Designing a minibinder against RimM

The starting design is a helical minibinder of 68 residues that rests its first and third helices against RimM, a ribosome maturation factor from Bacilli. All structures and binding outcomes here are computer predictions, not measurements.

Target sequence: MTKENYFKVGTIVNTHGIRGEVKIMAITDFAADRFKKGAALQIETKQGFVPVTVQSSRLHKNMWLVLFEGVTNINEIEKYKTNDIYVYGEAREALGDDEYYYDEIIDSRVVSLSGEAIGVVSEIMTTGANDVWVVKRPGQSDALIPMIDDVVKSVDVANKLITIDVLEGLLD

Starting binder: MSPRERFLRLIKRVIKKLLERLKREAEERGESDDIYRRLKKRAEKIFKEKNPEAHIKLLIELIRALKR

Predicted complex (target, then binder):
Amino acid sequence: MTKENYFKVGTIVNTHGIRGEVKIMAITDFAADRFKKGAALQIETKQGFVPVTVQSSRLHKNMWLVLFEGVTNINEIEKYKTNDIYVYGEAREALGDDEYYYDEIIDSRVVSLSGEAIGVVSEIMTTGANDVWVVKRPGQSDALIPMIDDVVKSVDVANKLITIDVLEGLLD
Amino acid sequence: MSPRERFLRLIKRVIKKLLERLKREAEERGESDDIYRRLKKRAEKIFKEKNPEAHIKLLIELIRALKR
């Protein structure tokens, strides 16, 4: 079974209460949207992905307490303890223009407008401002590439290739 | 060193390089250095902070000034 187009959003770490709520440790930047009522998720098991739909959720002590539709007692869900939970790609929310998921950018090759290799994106600094990509360069200091049109000229997510305008002083 | 401290060190270095370029280009063209002076003064205040957001905003403004 392939995991193509499945994106991990958390791990079921325990059950909660007798009605079959699960306690999920989320690993996604979009946790609130992923666990809203009606969200379609997939539990990974040895037999494959089991589709579930969120009936309710609430945040408790940095963990999500989630009840799935059709689950009425702990016995129905306890077997999924320690299993990872995913969203399938069609349920992955569309981003606006010039927005990208983390996995679309990390490990992308970065080249100049002339095609000269710069490096590979290793980290993303996210603040209240535009994102900045940290680019590892062989034998050189890291480069900091702000995600703005003045610098980033194209992002080819399918080929993991980013093209930038190299300004004097930007890479030093 | 923490990842935040490493980032602040790197971005300060880049900001300083871009400020030098901004000053040099104004001098070569015989133009006012008003933009350079304003951004330099702001950089001096920002460099005293441990705030990546402020550093990133300054970096972006510098890049846009250089591309005008």

On binder helix 1, Phe7, Leu10 and Ile11 gather around target Leu144, and later residues follow the target's terminal loop from Glu168 to Asp172. Helix 3 runs from the target loop at Thr127 to Asn130, across Pro146, to the acidic Asp150 and Asp165. Each mutant is made from the best design so far and compared with it, and only improvements are carried forward.

The first mutant combines E53V and I56F. Binder Glu53 lies against target Gly128 and Ala129, and Ile56 against target Thr127, Ala129 and Val132. With both mutations, the complex is predicted to be far less stable. No reliable placement of the binder emerges, so there are no new contacts to read, and neither mutation can be singled out.

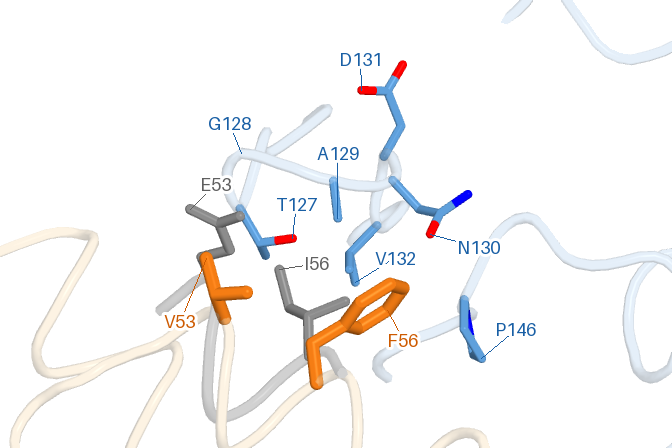
E53V and I56F near target Thr127 to Val132, with old side chains gray, new ones orange and target residues blue. Throughout, dashed lines are the polar contacts of just the one model drawn; the description keeps to bonds found in a majority of the models.

K67E reverses the charge of a lysine that forms a salt bridge with target Asp165, hydrogen bonds to the Asp150 backbone and touches Leu167. The expectation is that binding stays about the same. Glu67 keeps only a contact with target Asp150, a like charge. Relief of repulsion from target Lys153 may offset the losses, or the lysine's bonds may be worth little.

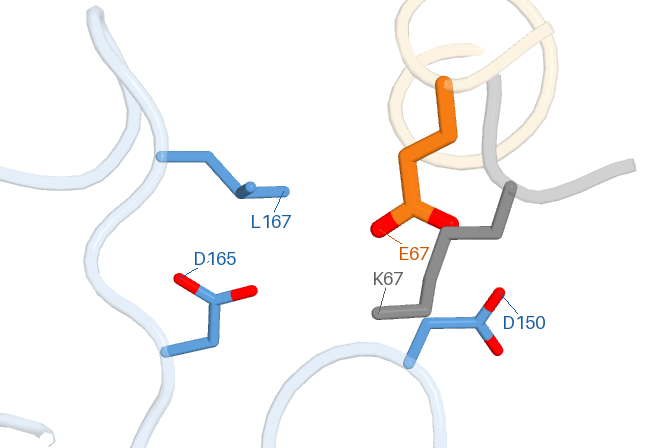
K67E beside target Asp150, Asp165 and Leu167.

F7Y adds a hydroxyl to a ring resting on target Met125, Val132 and Leu144. This binder is predicted to perform like the best design so far. Tyr7 hydrogen bonds to target Glu123 and trades Val132 and Leu144 for Val134, apparently an even exchange.

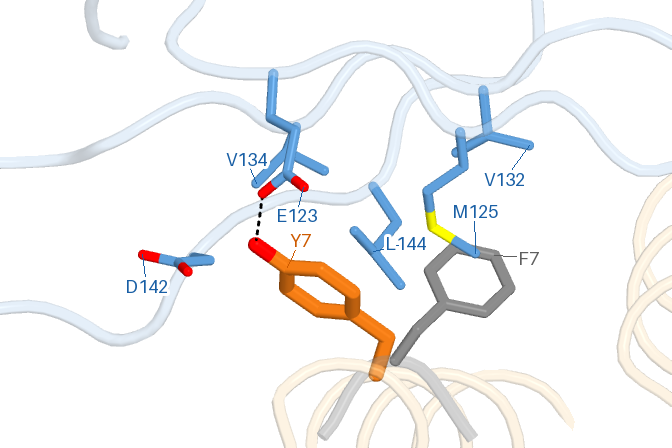
F7Y among target Glu123, Met125, Val132, Val134 and Leu144.

I56W replaces the isoleucine that meets target Thr127, Ala129 and Val132. Given this mutation, the modelled complex is far less stable, and its arrangement is uncertain. Both designs with an aromatic residue here fare badly, which suggests that the space beside this loop is too small for a ring.

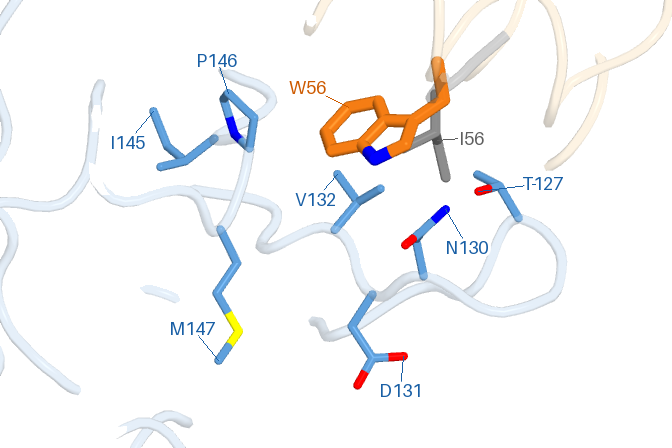
I56W near target Thr127, Asn130, Val132 and Pro146.

R21N shortens an arginine that lies along target Glu168 and hydrogen bonds to its backbone. The prediction is that binding strengthens. Asn21 keeps the backbone bond without the packing, and binder Lys17 now touches target Gly169. A shorter side chain plausibly gives up less freedom to make the same bond. R21N is carried forward.

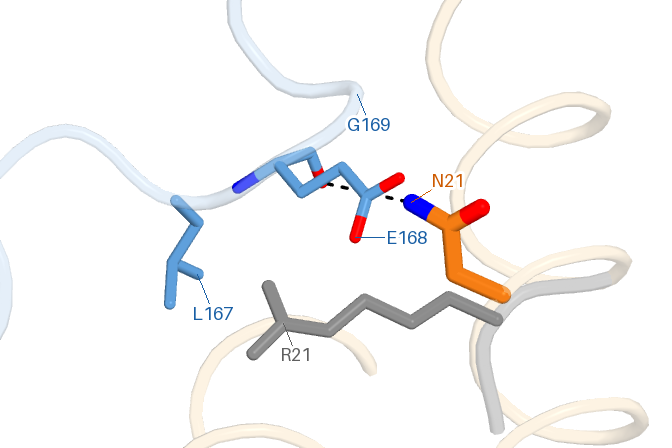
R21N beside target Leu167, Glu168 and Gly169.

V14A and L18Q alter the valine touching target Leu170 and the leucine touching target Gly169. The binder bearing both is predicted to fall far short of the best design so far. Ala14 only grazes target Leu144, Gln18 hydrogen bonds to the target's Gly169 backbone, and helix 3 loses contacts with target Gly128 and Ala129. Reduced hydrophobic packing is a likely cause, though each mutation's share is unknown.

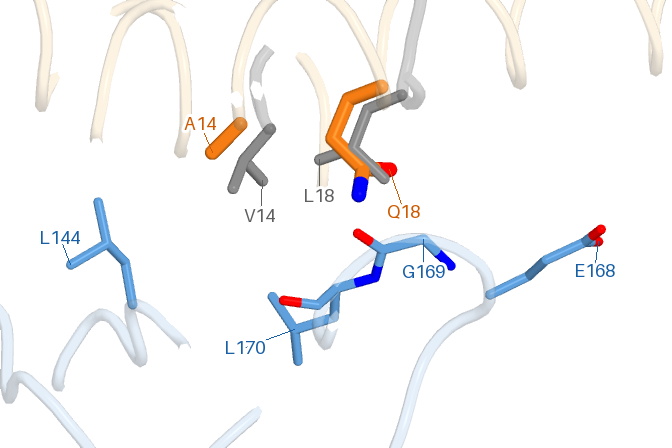
V14A and L18Q with target Leu144, Gly169 and Leu170.

V14F enlarges that same valine beside target Leu170, while K57M replaces a lysine resting on target Ala129. Assuming both changes, the complex is expected to be much less stable. Phe14 reaches target Asp142, Ala143 and Leu144 as well as Leu170, but Met57 has no lasting contact, and binder Leu18, Glu53 and Ile56 all lose packing. The ring may prop the binder away, although K57M could also contribute.

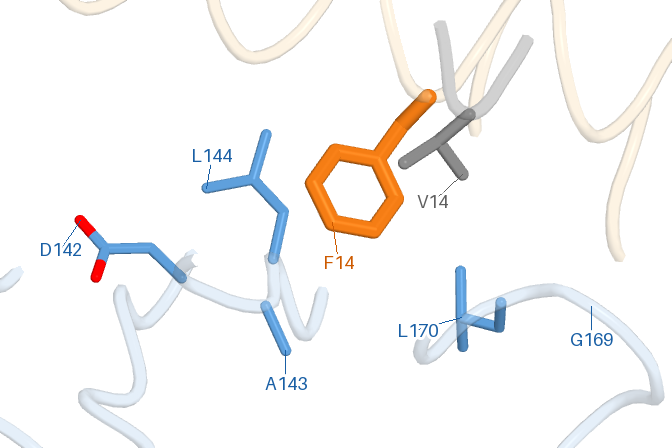
V14F among target Asp142, Ala143, Leu144 and Leu170.

L10F puts a ring in place of the leucine lying on target Asp142 and Leu144. Predicted binding weakens sharply. Phe10 retains target Leu144 but loses Asp142. A flat ring may fit less well than a branched chain, but this small change in contacts hardly explains so large a drop.

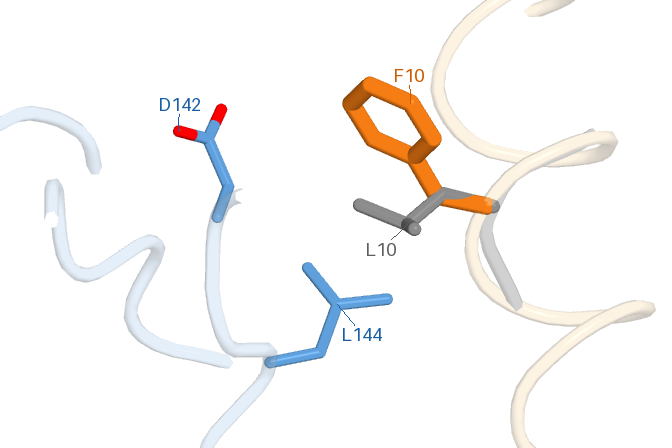
L10F near target Asp142 and Leu144, with the old binder laid onto the new pose.

L22I changes a residue with no regular target contact, and K67F removes the lysine bonded to target Asp150 and Asp165. This mutant is computed to do far worse than the best design so far. Phe67 lies against target Asp150, Val151, Asp165 and Leu167, while Ile22 stays off the interface. Binder Asn21 moves its backbone bond from target Glu168 to Gly169, which binder Lys17 and Leu18 no longer touch. Either mutation may have shifted helix 1.

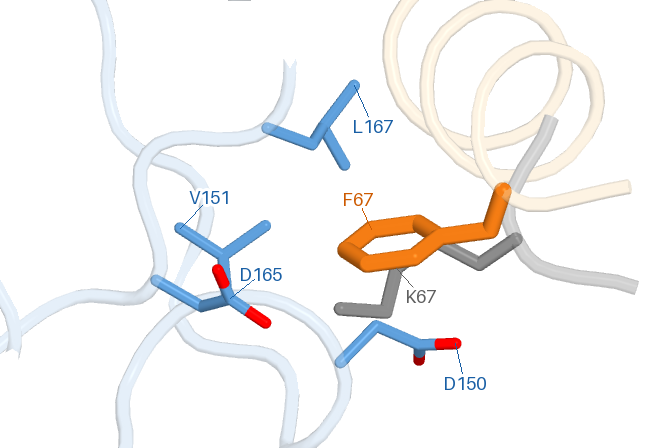
K67F against target Asp150, Val151, Asp165 and Leu167.

R64Y and K67N replace the residues that form salt bridges with target Asp150 and Asp165, respectively. With this pair, the modelled complex is about as stable as before. Tyr64 touches target Ile148 and hydrogen bonds to Asp150. Asn67 bonds to the backbone of target Glu168, which loses its links to binder Asn21 and Arg24, and Asn21 turns to target Asp172. The new contacts seem to compensate for the lost charge pairs.

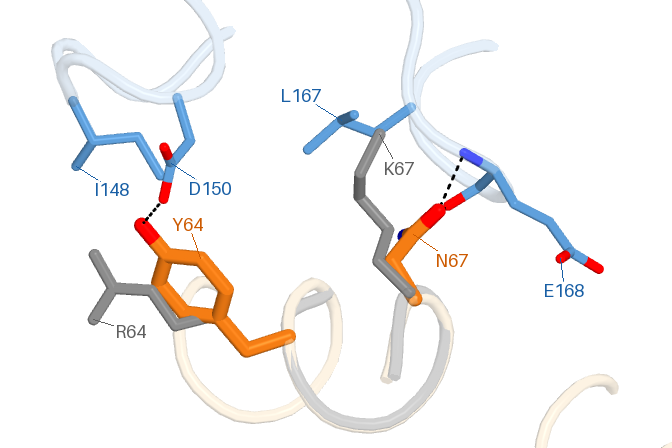
R64Y and K67N near target Ile148, Asp150, Leu167 and Glu168, with the old binder laid onto the new pose.

V14Y changes only the valine that meets target Leu170. It is predicted to weaken binding. Tyr14 contacts target Ala143 and Leu144 and hydrogen bonds to the Leu170 backbone, while binder Lys17 leaves target Gly169. Taken with the alanine and phenylalanine mutants, this suggests that valine's size suits the site, and that an extra bond does not repay a poorer fit.

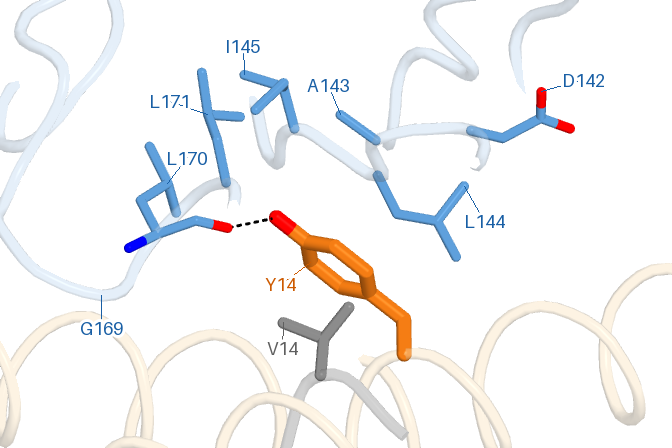
V14Y among target Ala143, Leu144, Gly169 and Leu170.

I11E and N21T replace the isoleucine on target Leu144 and the asparagine bonded to the backbone of target Glu168. The resulting binder is expected to trail the best design so far by a wide margin. Thr21 preserves the backbone bond, and Glu11 still lies on target Leu144. Holding a carboxylate against a hydrophobic side chain is costly, making I11E the likelier cause, though it is not tested alone.

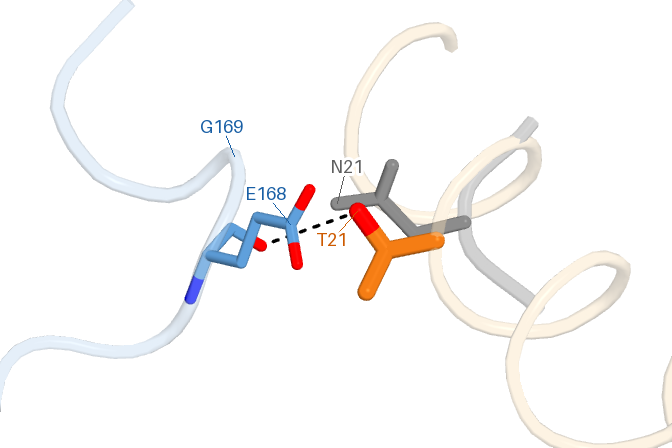
N21T beside target Glu168 and Gly169.

R13L replaces an arginine that only brushes target Ser141 and Asp172. Once the binder acquires it, the complex is predicted to be less stable. Leu13 makes no persistent contact, and binder Arg6 now pairs with target Asp142, close to the positive Lys136. Arg13 may offer longer-range attraction to this acidic region, but the contacts do not settle the matter.

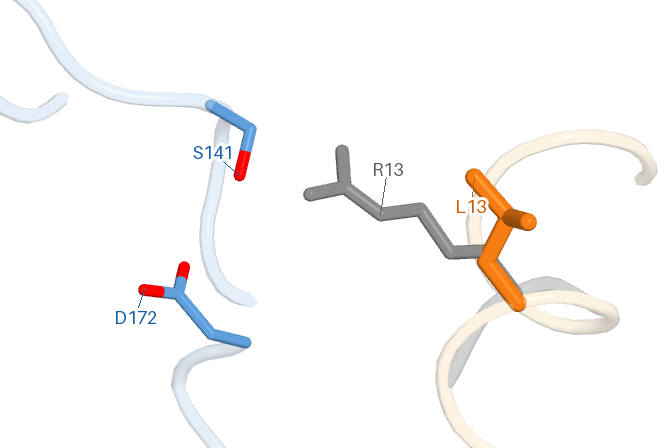
R13L near target Ser141 and Asp172.

R6H exchanges an arginine that, in the best design so far, forms a salt bridge with target Glu123. Computed binding is essentially unchanged. His6 hydrogen bonds to target Asp142 instead, so one polar contact appears to substitute for another.

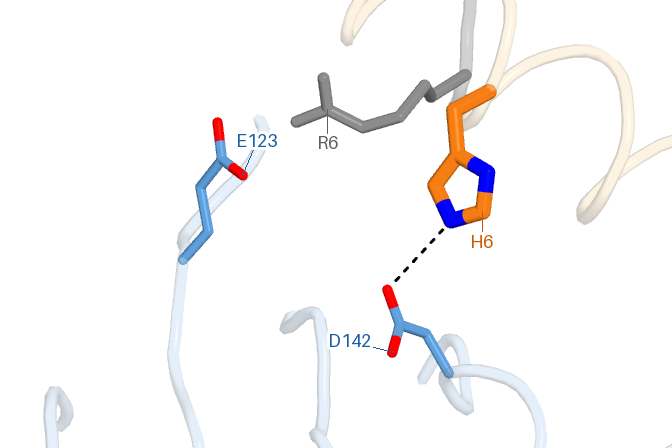
R6H with target Glu123 and Asp142.

E53F replaces the glutamate now lying along target Thr127, Gly128 and Ala129. This binder is predicted to perform far below the best design so far. Phe53 touches only target Thr127, and binder Ile56 and Lys57 both lose target Ala129. The ring probably unseats this part of helix 3 from the loop.

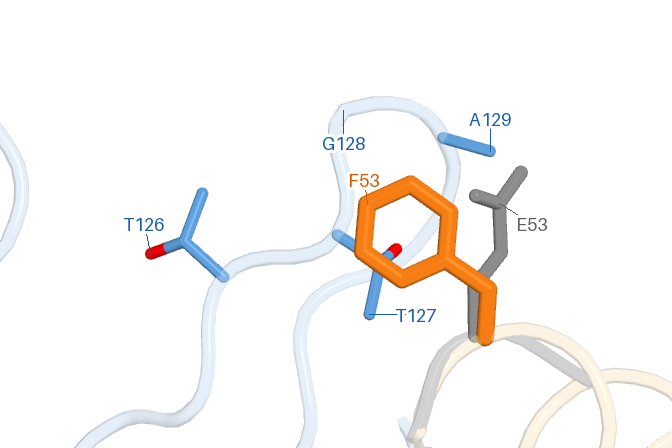
E53F beside target Thr126 to Ala129.

F7Y and L10Y change two residues sharing target Leu144, the first also touching Met125 and Val132, the second Asp142. Together they are expected to weaken binding. Tyr7 again bonds to target Glu123, while Tyr10 leaves target Asp142 and bonds to the backbones of Leu170 and Asp172. Since F7Y alone is neutral in the starting design, suspicion falls on L10Y, in keeping with L10F.

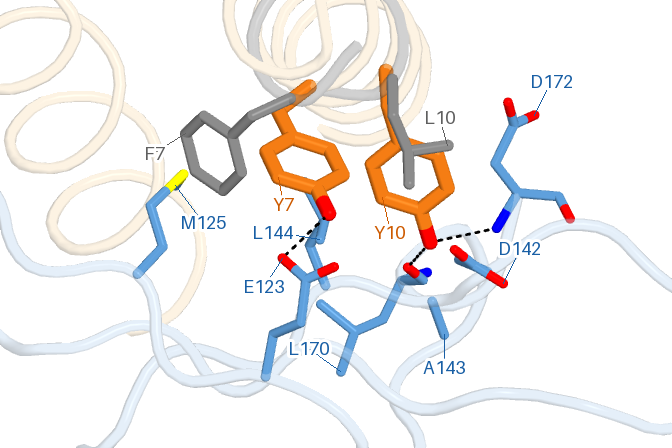
F7Y and L10Y among target Glu123, Met125, Leu144, Leu170 and Asp172.

K17R replaces the lysine touching target Gly169, and I60V trims the isoleucine on target Asn130, Pro146 and Ile148. With both in place, the complex is predicted to be more stable. Arg17 hydrogen bonds to the backbone of target Gly169 and forms a salt bridge with Asp172, while Val60 gives up target Pro146. Arginine's ability to engage several partners is a plausible explanation, but neither mutation is isolated. Both are carried forward.

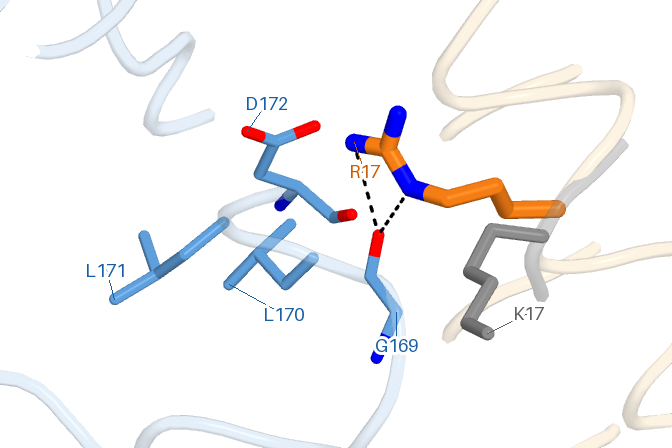
K17R beside target Gly169 to Asp172.

P3R replaces a proline with no sustained target contact. The prediction is that binding stays much as it is, so the mutation is not kept. Arg3 forms a salt bridge with target Glu123, but at the edge of the interface, competition from water probably leaves little net gain.

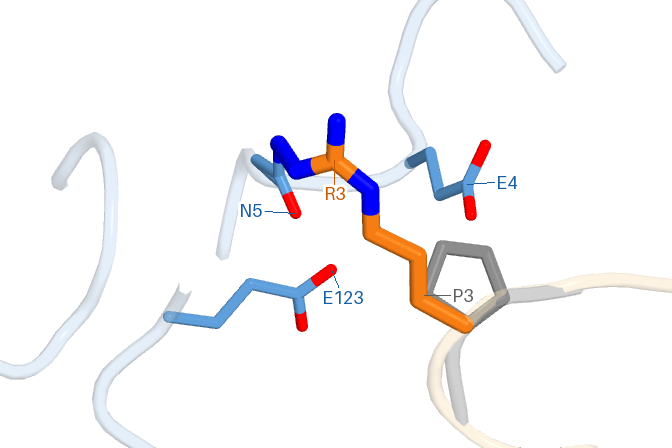
P3R near target Glu4, Asn5 and Glu123, with the old binder laid onto the new pose.

The best design overall carries K17R, R21N and I60V. It is predicted to bind far better than the starting design, and its interface is modelled with confidence.

Final binder: MSPRERFLRLIKRVIKRLLENLKREAEERGESDDIYRRLKKRAEKIFKEKNPEAHIKLLVELIRALKR

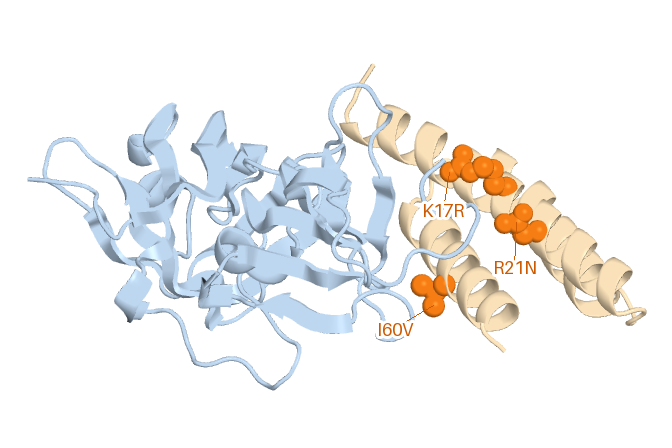
The final complex, with the target pale blue, the binder pale orange and the side chains changed by K17R, R21N and I60V as orange spheres.

Against RimM, the predictions favor a closely fitted hydrophobic center. On binder helix 1, that means phenylalanine or tyrosine at position 7 over target Met125, Leu10 and Ile11 on target Leu144, and Val14 and Leu18 along the terminal loop. On helix 3, they favor Glu53 and Ile56 against target Thr127 to Ala129, followed by aliphatic residues at binder positions 59, 60 and 63 around target Pro146 and Ile148.

Beside this center, they favor hydrogen bonds to the backbone of the terminal loop: binder Asn21 to target Glu168, and binder Arg17 to target Gly169, with a salt bridge to Asp172. Binder Arg13 is worth retaining, while positions 3, 6, 64 and 67 accept the polar replacements tried without gain. The changes to avoid are aromatic rings at binder positions 10, 14, 53 and 56 and, on the weaker evidence of paired mutations, a charge at position 11 or reduced hydrophobic packing at positions 14 and 18.